# Substitution notes on a nanobody against a DUF4176 domain-containing protein

Target, the DUF4176 domain-containing protein from *Weissella minor* (the sequence may be one domain of it): MELASFNEMKGTIMELEYLPLGSVVKLKGGDAELMIIGRLPIMSNEEQSEALVYDYMACLDPVGVNVEEAYYFNQDDINEVVFEGYASKQEVEFQNKLAQWLVENDGKFQKGRVD

Starting nanobody, with residues counted sequentially along the chain, not by an antibody numbering scheme: QVQLVETGGGLVQAGGSLRLSCVASGGTFRLIAMGWFRQAPGKERDFVAGINWSSGRTYYQDSVKGRFTISRDNAKNTVYLQMNSLKPEDTAVYYCKAIVRDLDHPGRVLNVWGRGTLVTVSS

Computed backbone of the complex, before any changes:
């Protein structure tokens, strides 16, 4: 699609596959404002281990990280982007590494779901 | 709000058996995993056994392999721990743990702990 090629040429924050850290979103079916703190998290518990991958890990804005709860969801679960986080030059480079990670690990992790 | 209730603890002679049960209830949730931990006096809480809820795959601490069996009843949101060939060193408070999706708050994943049940193995 021509749109995808145009986005790659621009290299701007709006053309990144993943939202930057610090972005705040709302999910379909909920009102909570969630601050993104991870991309492509692996949710696993070695004691009960079976690894699931999600697009994002988040915490509740403004509470922050909580050891007893976290939010895990995917791109298609997002209903609204309330705030788009800071995207430096390093962020663009990092998302290229995320894309490479996906290629190298295709099929190794089951995709987690919200519902 | 999701709660876990353990039952089945008690006093048993070495070489004996006990079966623990843990029921998850309350709220609207989807189980991701359940398992058992134990804490002996003066020690840290240690993993014993776990089960992935969707696949049924089981995991065991080396010291209990062959003696303990974890199982589940999906319809009852219940996990069991069958403990055979019990030894005095198995004496501990046994805690149930669940990892759940809280379906009342999209995206939310919780670690939930039970209150524990005491198992005493006499020599």
């Amino acid at each position: 699609m021509e749109l995808a090629s145009f986005n790659e040429m621009k290299g701007t924050i709006m053309e990144l596959e993943y939202l930057p850290l610090g972005s705040v979103v709302k999910l379909k079916g909920g009102d909570a404002e969630l601050m993104i703190i991870g991309r492509l998290p692996i949710m696993s518990n070695e004691e009960q281990s079976e690894a699931l991958v999600y697009d994002y890990m988040a915490c509740l804005d403004p509470v922050g990280v909580n050891v007893e709860e976290a939010y895990y969801f995917n791109q298609d679960d997002i209903n609204e982007v309330v705030f788009e986080g800071y995207a430096s030059k390093q962020e663009v480079e990092f998302q290229n590494k995320l894309a490479q990670w996906l290629v190298e690990n295709d099929g190794k992790f089951q995709k987690g779901r919200v519902d | 709000q999701v709660q876990l209730v353990e039952t089945g603890g008690g006093l048993v002679q070495a070489g004996g058996s006990l079966r623990l049960s843990c029921v998850a209830s309350g709220g609207t949730f989807r189980l991701i995993a359940m398992g058992w931990f134990r804490q002996a006096p003066g020690k840290e809480r240690d993993f014993v056994a776990g089960i992935n809820w969707s696949s049924g795959r089981t995991y065991y601490q080396d010291s209990v392999k062959g003696r303990f069996t974890i199982s589940r009843d999906n319809a009852k949101n219940t996990v069991y721990l069958q403990m055979n060939s019990l030894k005095p060193e198995d004496t501990a408070v046994y805690y149930c743990k669940a990892i759940v999706r809280d379906l009342d708050h999209p995206g939310r994943v919780l670690n939930v702990w039970g209150r524990g049940t005491l198992v005493t193995v006499s020599s």

Every structure and outcome below was computed, not measured; the judgments of binding come from a model's own rating of each interface.

## CDR1 and the two ends of the CDR3 contact

The first mutant combined A33S in CDR1 with N111Y near the end of CDR3. In the parent, A33 packed against target residue Q48, while N111 paired with target E68, backbone to backbone. The double mutant was a better predicted binder than the parent and took its place. Y111 kept the backbone pairing and added side-chain packing on E68 and E69. S33 made only a slight contact with N45, R57 of the binder now packed on E50, and L110 lost its packing on E69. The larger aromatic side chain at 111 probably supplied useful extra surface, although the two replacements were never separated.

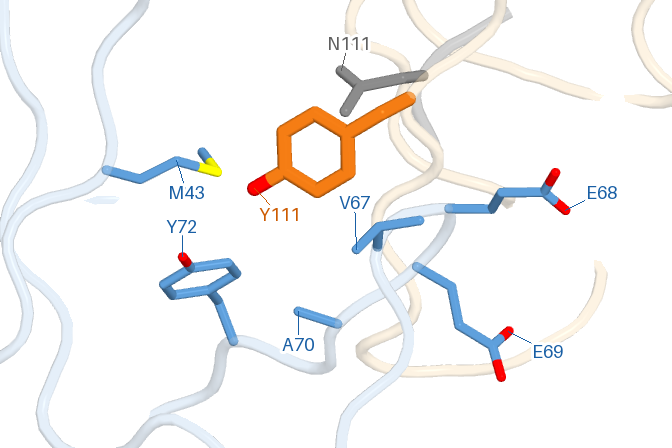
Close-up of N111Y with target residues E68, E69, A70 and Y72; the old side chain is gray, the new one orange and the target blue. Each close-up shows one of several predicted models, with close polar atoms joined by dashes; some don't hold up in repeat predictions, and the text doesn't count them.

The next mutant carried L103N and R108W, both in CDR3. L103 had made only marginal contact with target V114 and D115. R108 did much more, forming a salt bridge with E69 and packing on Y71. Predicted affinity fell sharply, and the parent was kept. The model did not settle on a reliable placement for this mutant, so no new contacts can be described. Tryptophan could in principle stack on a tyrosine, but it has no positive charge to offer E69, which may be part of the loss.

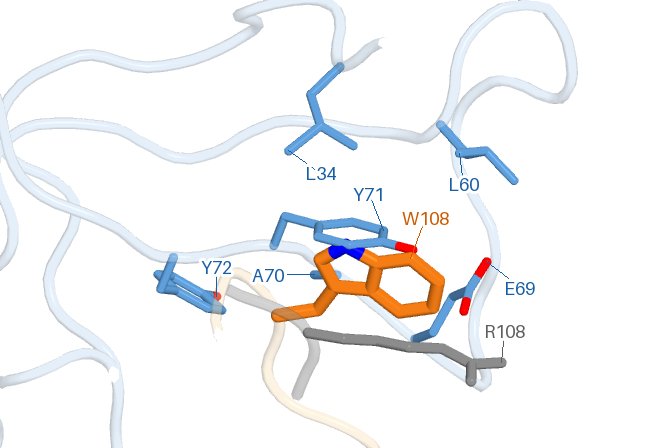
Close-up of R108W, laid onto the parent's pose, with target residues E69, A70, Y71 and Y72.

R30W and P106S were then tried together. The side chain of R30, in CDR1, hydrogen-bonded to the target backbone at R113 and D115. P106, in CDR3, packed on L27, G29 and G30. The modelled interaction became far weaker, and the parent stood. Again there was no dependable pose to inspect. Serine is smaller and more polar than proline, so it would be expected to cover L27 and the glycines less well, but the share owed to R30W is unknown.

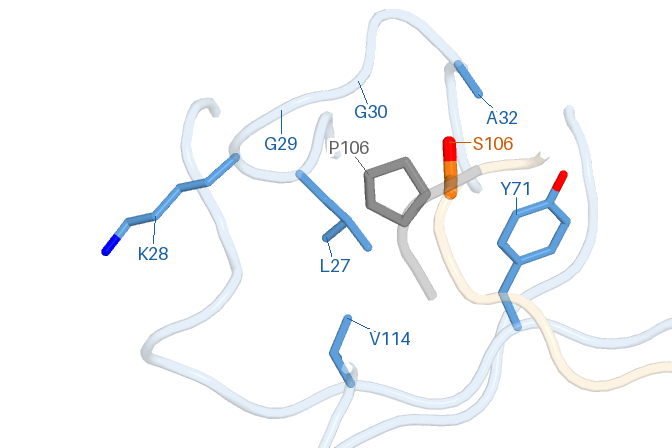
Close-up of P106S, laid onto the parent's pose, with target residues L27, G29 and G30.

## The arginines of CDR2 and CDR3

R101Q came next, paired with Y111F. R101 was the busiest side chain in CDR3: it hydrogen-bonded to target Y54 and to the backbone of Y72, R113 and V114, and it packed on Y54 and V114. Y111 held E68 through its backbone and packed on E68 and E69. The pair was computed to be strongly unfavorable and was not carried forward. The binder shifted on the target, leaving Q101 bonded to the backbone of N79 and F111 packed on L16, E17 and Y18. Contacts made by R30 with R113 and by R57 with E50 disappeared. Glutamine is shorter than arginine and uncharged, so it probably could not hold the original network together.

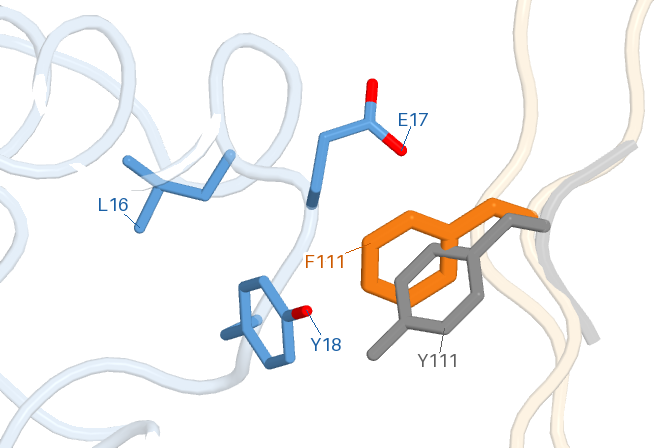
Close-up of Y111F, with the old binder laid onto the new pose, and target residues L16, E17 and Y18.

The following mutant changed R101 to tyrosine and added L110I. R101 had the same network as before, while L110 only grazed E68 and E69. This mutant, too, was predicted to bind much more weakly than the parent, which remained in place. Here the pose could be read. Y101 still packed on Y54 and V114 and still bonded to the backbone of Y72, but its bonds to Y54, R113 and V114 were gone. I110 touched the same residues as lightly as leucine had, and Y111 no longer packed on E68. With so little altered at 110, the lost hydrogen bonds at 101 are the likelier cause, though this remains an inference.

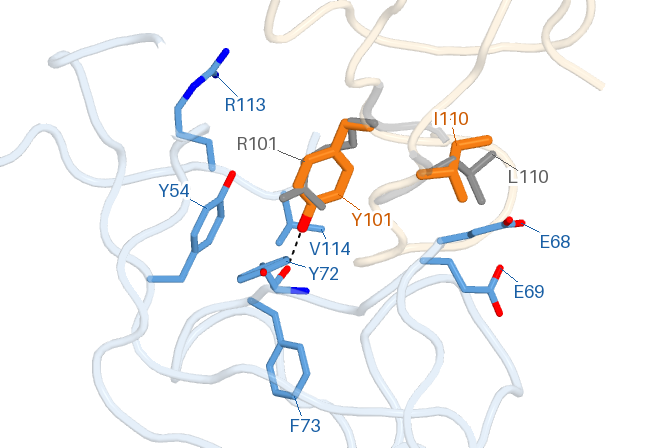
Close-up of R101Y and L110I with target residues Y54, E68, E69, Y72, R113 and V114.

R57E and R108Q tested two arginines at once. In CDR2, R57 packed on target E50 and formed a salt bridge with it; in CDR3, R108 did the same kind of work with E69 and also packed on Y71. Predicted affinity fell by a wide margin, and the parent was retained. No trustworthy arrangement emerged from the model. Both replacements removed a positive charge facing a target acid, and R57E put a negative one near E50, so electrostatics offer a reasonable explanation without showing which change mattered more.

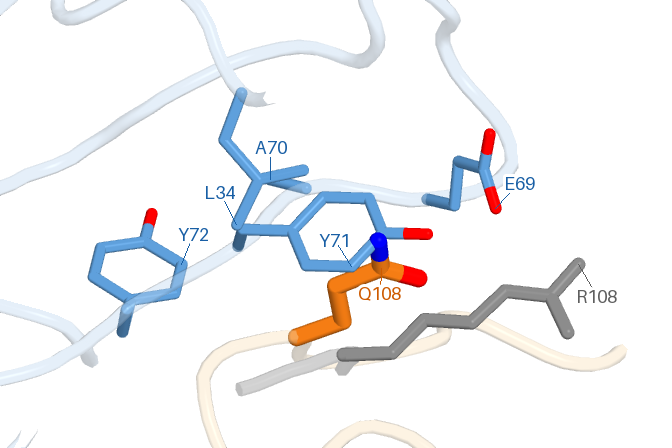
Close-up of R108Q, laid onto the parent's pose, with target residues E69, A70, Y71 and Y72.

## CDR1, CDR2 and the middle of CDR3

N52L was combined with L103N. N52, in CDR2, hydrogen-bonded to and packed on target E50, and L103 sat lightly against V114 and D115. The result was a poorer predicted binder, by a plain margin, and the parent was kept. L52 made only faint contact with E50, and N103 had no lasting contact at all. R30 lost its bonds to the backbone of R113 and D115, and S55 lost its bond to E50. A leucine side chain cannot hydrogen-bond to an acid, which fits the weakened contact at E50, but the losses around R30 may have another origin.

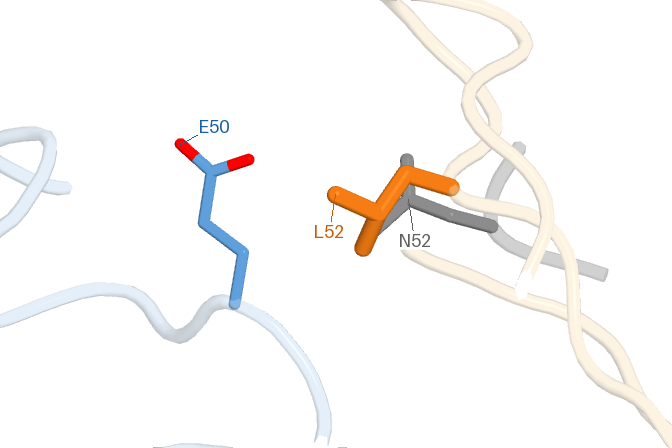
Close-up of N52L with target residue E50.

R30H and R101E came together in the next mutant. R30 was bonded to the backbone of R113 and D115, and R101 held its network across Y54, Y72, R113 and V114. The pair was computed to be heavily unfavorable, and neither replacement was kept. The modelled complex was too uncertain for its contacts to be listed. Glutamate reverses the charge at 101 and histidine is shorter than arginine, so both changes could plausibly have cost hydrogen bonds.

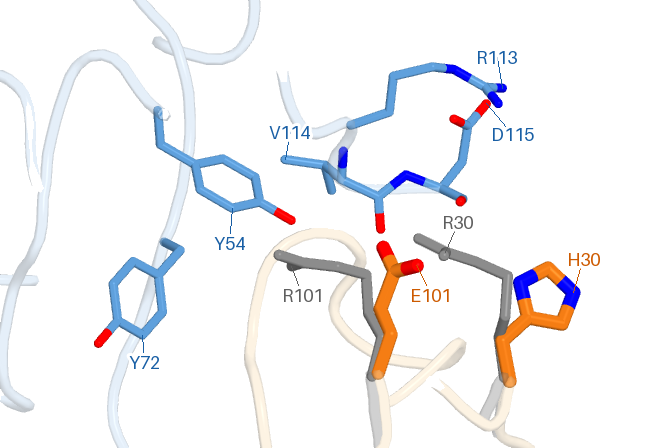
Close-up of R101E and R30H, laid onto the parent's pose, with target residues Y54, Y72, R113, V114 and D115.

R101Y returned with a different partner, V109I. V109 packed on target M43 and Y72 and paired through its backbone with A70; R101 was as described above. The modelled interaction was again much weaker, and the parent stayed. This time the model gave no reliable pose. The outcome agrees with the earlier R101Y mutant, consistent with tyrosine being a poor stand-in for arginine here, but it says little about isoleucine at 109.

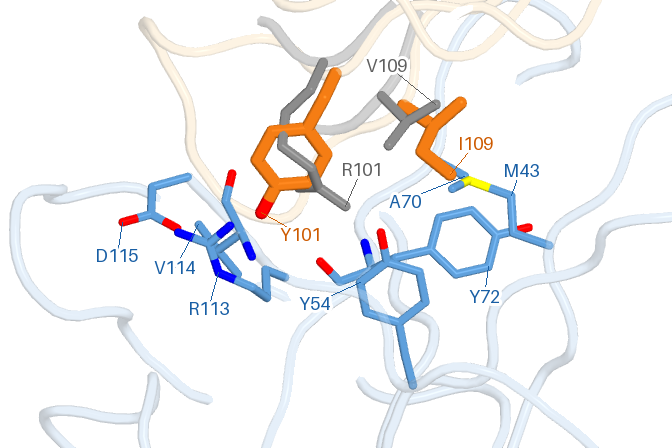
Close-up of R101Y and V109I, laid onto the parent's pose, with target residues M43, Y54, A70, Y72 and R113.

Two further CDR3 replacements, L103M and P106R, were made together. L103 had its marginal contact with V114 and D115, and P106 packed on L27, G29 and G30. The mutant was predicted to bind far more weakly, leaving the parent unchanged. The binder adopted a different position, in which R106 formed a salt bridge with target E104 and M103 lightly touched the target's V103. A charged side chain is less suited than proline to a surface of leucine and glycine, and the new salt bridge evidently did not make up for the contacts left behind.

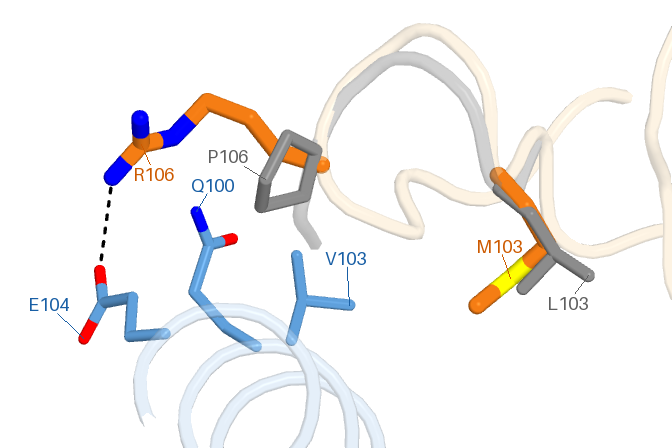
Close-up of P106R and L103M, with the old binder laid onto the new pose, and target residues Q100, V103 and E104.

I99N and G107I followed. I99, at the start of CDR3, packed on target N45, while G107 paired backbone to backbone with Y72. This mutant was a much poorer predicted binder and was set aside. The model offered no firm placement. Glycine has no side chain and isoleucine has a bulky one, so crowding at 107 is a plausible cause, but the polar asparagine at 99 may also have contributed.

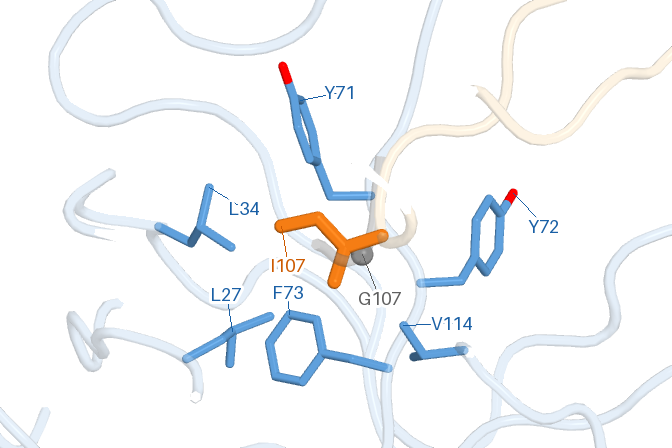
Close-up of G107I with target residues L27, Y71, Y72 and V114.

## CDR2 and the edge of CDR3

S54D and Y59K both fell in CDR2. S54 had no lasting contact with the target. Y59 packed on E47 and S49 and hydrogen-bonded to S49. The mutant was computed to be more favorable than the parent, and both replacements were carried forward. K59 bonded to the backbone of E46 and still packed on S49. Nearby, F37 now packed on E47, and R57 gained packing on S49 and a bond to it through its own backbone. A positive lysine probably suits a loop containing E46 and E47. D54 still touched nothing, so the contacts do not show whether it helped.

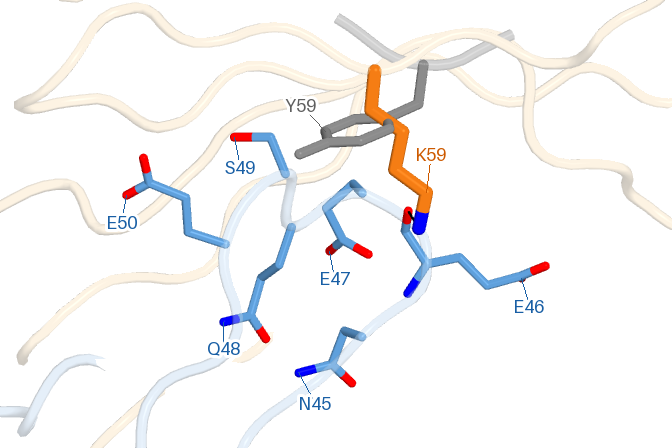
Close-up of Y59K with target residues E46, E47, Q48 and S49.

On this new parent, N52R was joined by V109I. N52 was hydrogen-bonded to E50, and V109 held M43, Y72 and A70 as before. Predicted affinity fell, though not drastically, and the parent was kept. R52 reached more of the target, bonding to the backbone of E50 and to Q110 and packing on L52. I109 reproduced every contact of the valine. Elsewhere, S55 lost its bond to E50, R57 its packing on S49, and R101 its packing on Y54. The larger arginine may have disturbed its neighbors, so that its own gains came at their expense.

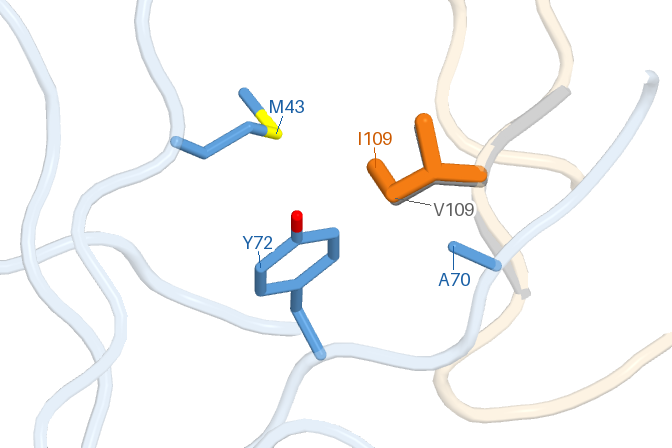
Close-up of V109I with target residues M43, A70 and Y72.

L110K and Y111D altered the end of CDR3. L110 only brushed E68 and E69, whereas Y111 packed on both and paired with E68 through its backbone. The double mutant was predicted to bind more weakly, and the parent remained. K110 made the same light contacts as leucine. D111 kept only a trace of contact with E68, without the backbone pairing. R108 gained a hydrogen bond to Y71, but N52 lost its bond to E50 and R57 its packing on S49. Aspartate beside E68 and E69 places like charges together, a likely reason for the weaker edge.

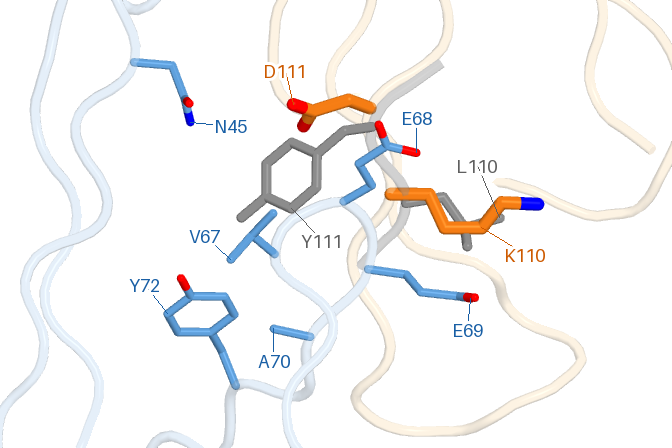
Close-up of Y111D and L110K with target residues E68, E69, A70 and Y72.

## CDR2 and the base of CDR3

G50K was tried with V109M. G50, at the base of CDR2, lay lightly against target E47, and V109 had its usual contacts with M43, Y72 and A70. The mutant was computed to be far less favorable than the parent and went no further. M109 preserved all the valine's contacts, and K50 packed on N45, while L103 gained packing on D115. However, I32 came away from M43, F37 from E47, and F47 from E46. Putting a long side chain where glycine had none may have pushed these hydrophobic neighbors aside.

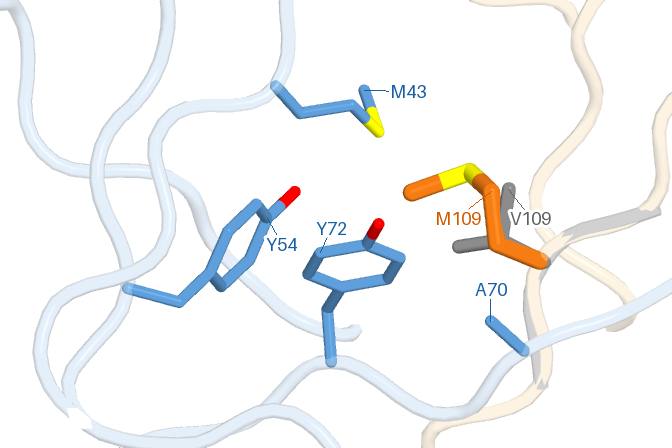
Close-up of V109M with target residues M43, A70 and Y72.

K59R and K97Q both altered lysines facing the acidic loop. K59 bonded to the backbone of E46 and packed on S49; K97, in CDR3, packed on E47 and formed a salt bridge with it. The pair was a plainly poorer predicted binder, so both lysines stayed. R59 packed on E46 and E47 but lost the earlier bond, and Q97 had no steady contact. F37 lost its packing on E46 and E47, and N52 its bond to E50. Uncharged glutamine cannot form a salt bridge with E47, which probably accounts for part of the decline.

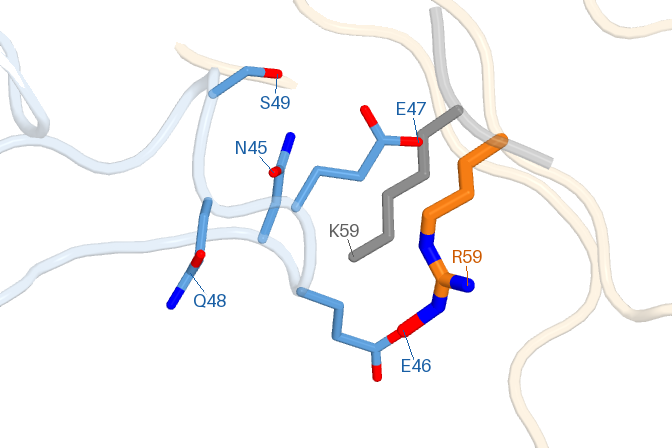
Close-up of K59R with target residues E46, E47 and S49.

N52A and P106E were introduced together. N52 hydrogen-bonded to E50, and P106 covered L27, G29 and G30. The modelled interaction weakened greatly, and the parent was unchanged. With no reliable pose, the new contacts are unknown. Alanine cannot replace the side-chain hydrogen bond, and a charged glutamate is a poor match for leucine and glycine; either could have contributed.

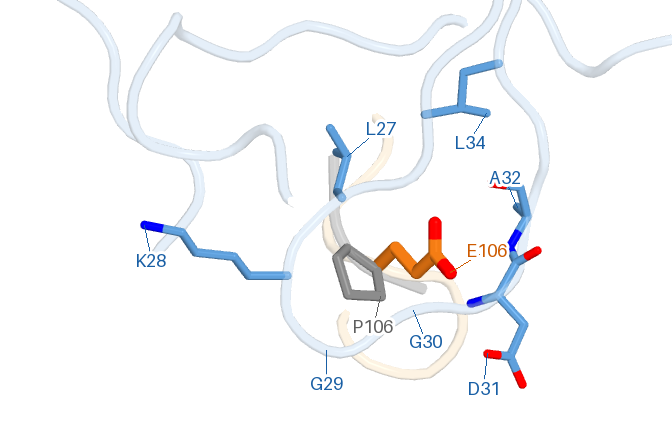
Close-up of P106E, laid onto the parent's pose, with target residues L27, G29 and G30.

R57T and I99T placed threonine in both CDR2 and CDR3. R57 bonded to S49 through its backbone, packed on S49 and E50, and formed a salt bridge with E50. I99 packed on N45, E47 and Q48. The mutant was predicted to bind more tightly than the parent and replaced it. T57 kept the backbone bond and the packing, with a hydrogen bond to E50 in place of the salt bridge. T99 bonded to E47, S33 now bonded to and packed on E47, and I51 paired with E47 backbone to backbone. Small polar side chains seem to suit this acidic stretch, though the two threonines cannot be credited separately.

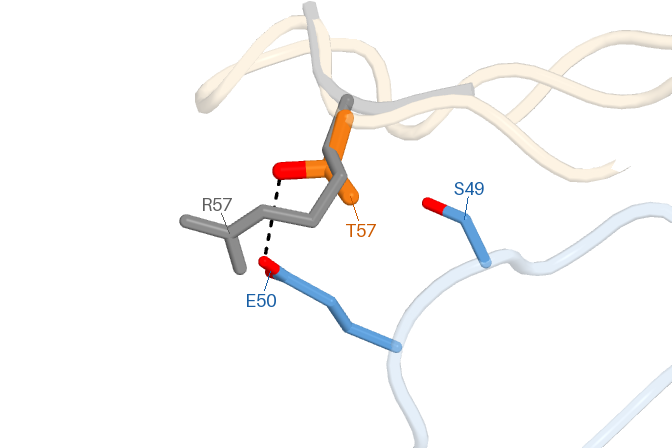
Close-up of R57T with target residues S49 and E50.

## The resulting complex

That mutant was the best of the series. It carries A33S, S54D, R57T, Y59K, I99T and N111Y, and is predicted to bind far more tightly than the starting nanobody.

Best predicted design: QVQLVETGGGLVQAGGSLRLSCVASGGTFRLISMGWFRQAPGKERDFVAGINWDSGTTKYQDSVKGRFTISRDNAKNTVYLQMNSLKPEDTAVYYCKATVRDLDHPGRVLYVWGRGTLVTVSS

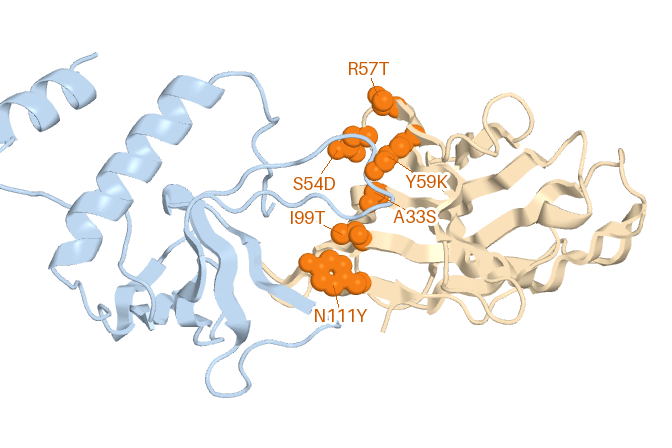
The whole modelled complex, with the target pale blue, the binder pale orange, and side chains that differ from the start shown as orange spheres.

## What this target wants from a binder

The predictions favor a binder that meets the target's acids with positive or hydrogen-bonding side chains and keeps a compact CDR3 against its strands. R101 is the clearest case. Glutamine, glutamate and tyrosine all accompanied large predicted losses there, and the tyrosine mutant with a readable pose had lost several hydrogen bonds. Arginine also looks best at 108, facing E69 and Y71, and at 30, bonded to the backbone near R113, although every test of those two positions included a second replacement.

P106 should stay compact and uncharged over L27, G29 and G30: serine, arginine and glutamate all appeared in much weaker mutants, never alone. G107 is best left without a side chain, on the evidence of a single paired test. At 109, isoleucine and methionine could keep valine's contacts yet never appeared in an improved design, so valine is the cautious choice.

Around E46, E47 and E50, the predictions favor lysine at 59 and 97, threonine at 57 and 99, and serine at 33. Asparagine is the safest choice at 52, since leucine, arginine and alanine all came with losses, and G50 is better not exchanged for lysine. At 111, tyrosine is preferred beside E68 and E69; aspartate and phenylalanine both accompanied weaker predictions, though the contacts do not explain why phenylalanine should be worse. Above all, the predictions advise against adding negative charge where the binder faces these acids, and against placing charge or bulk where proline and glycine now fit.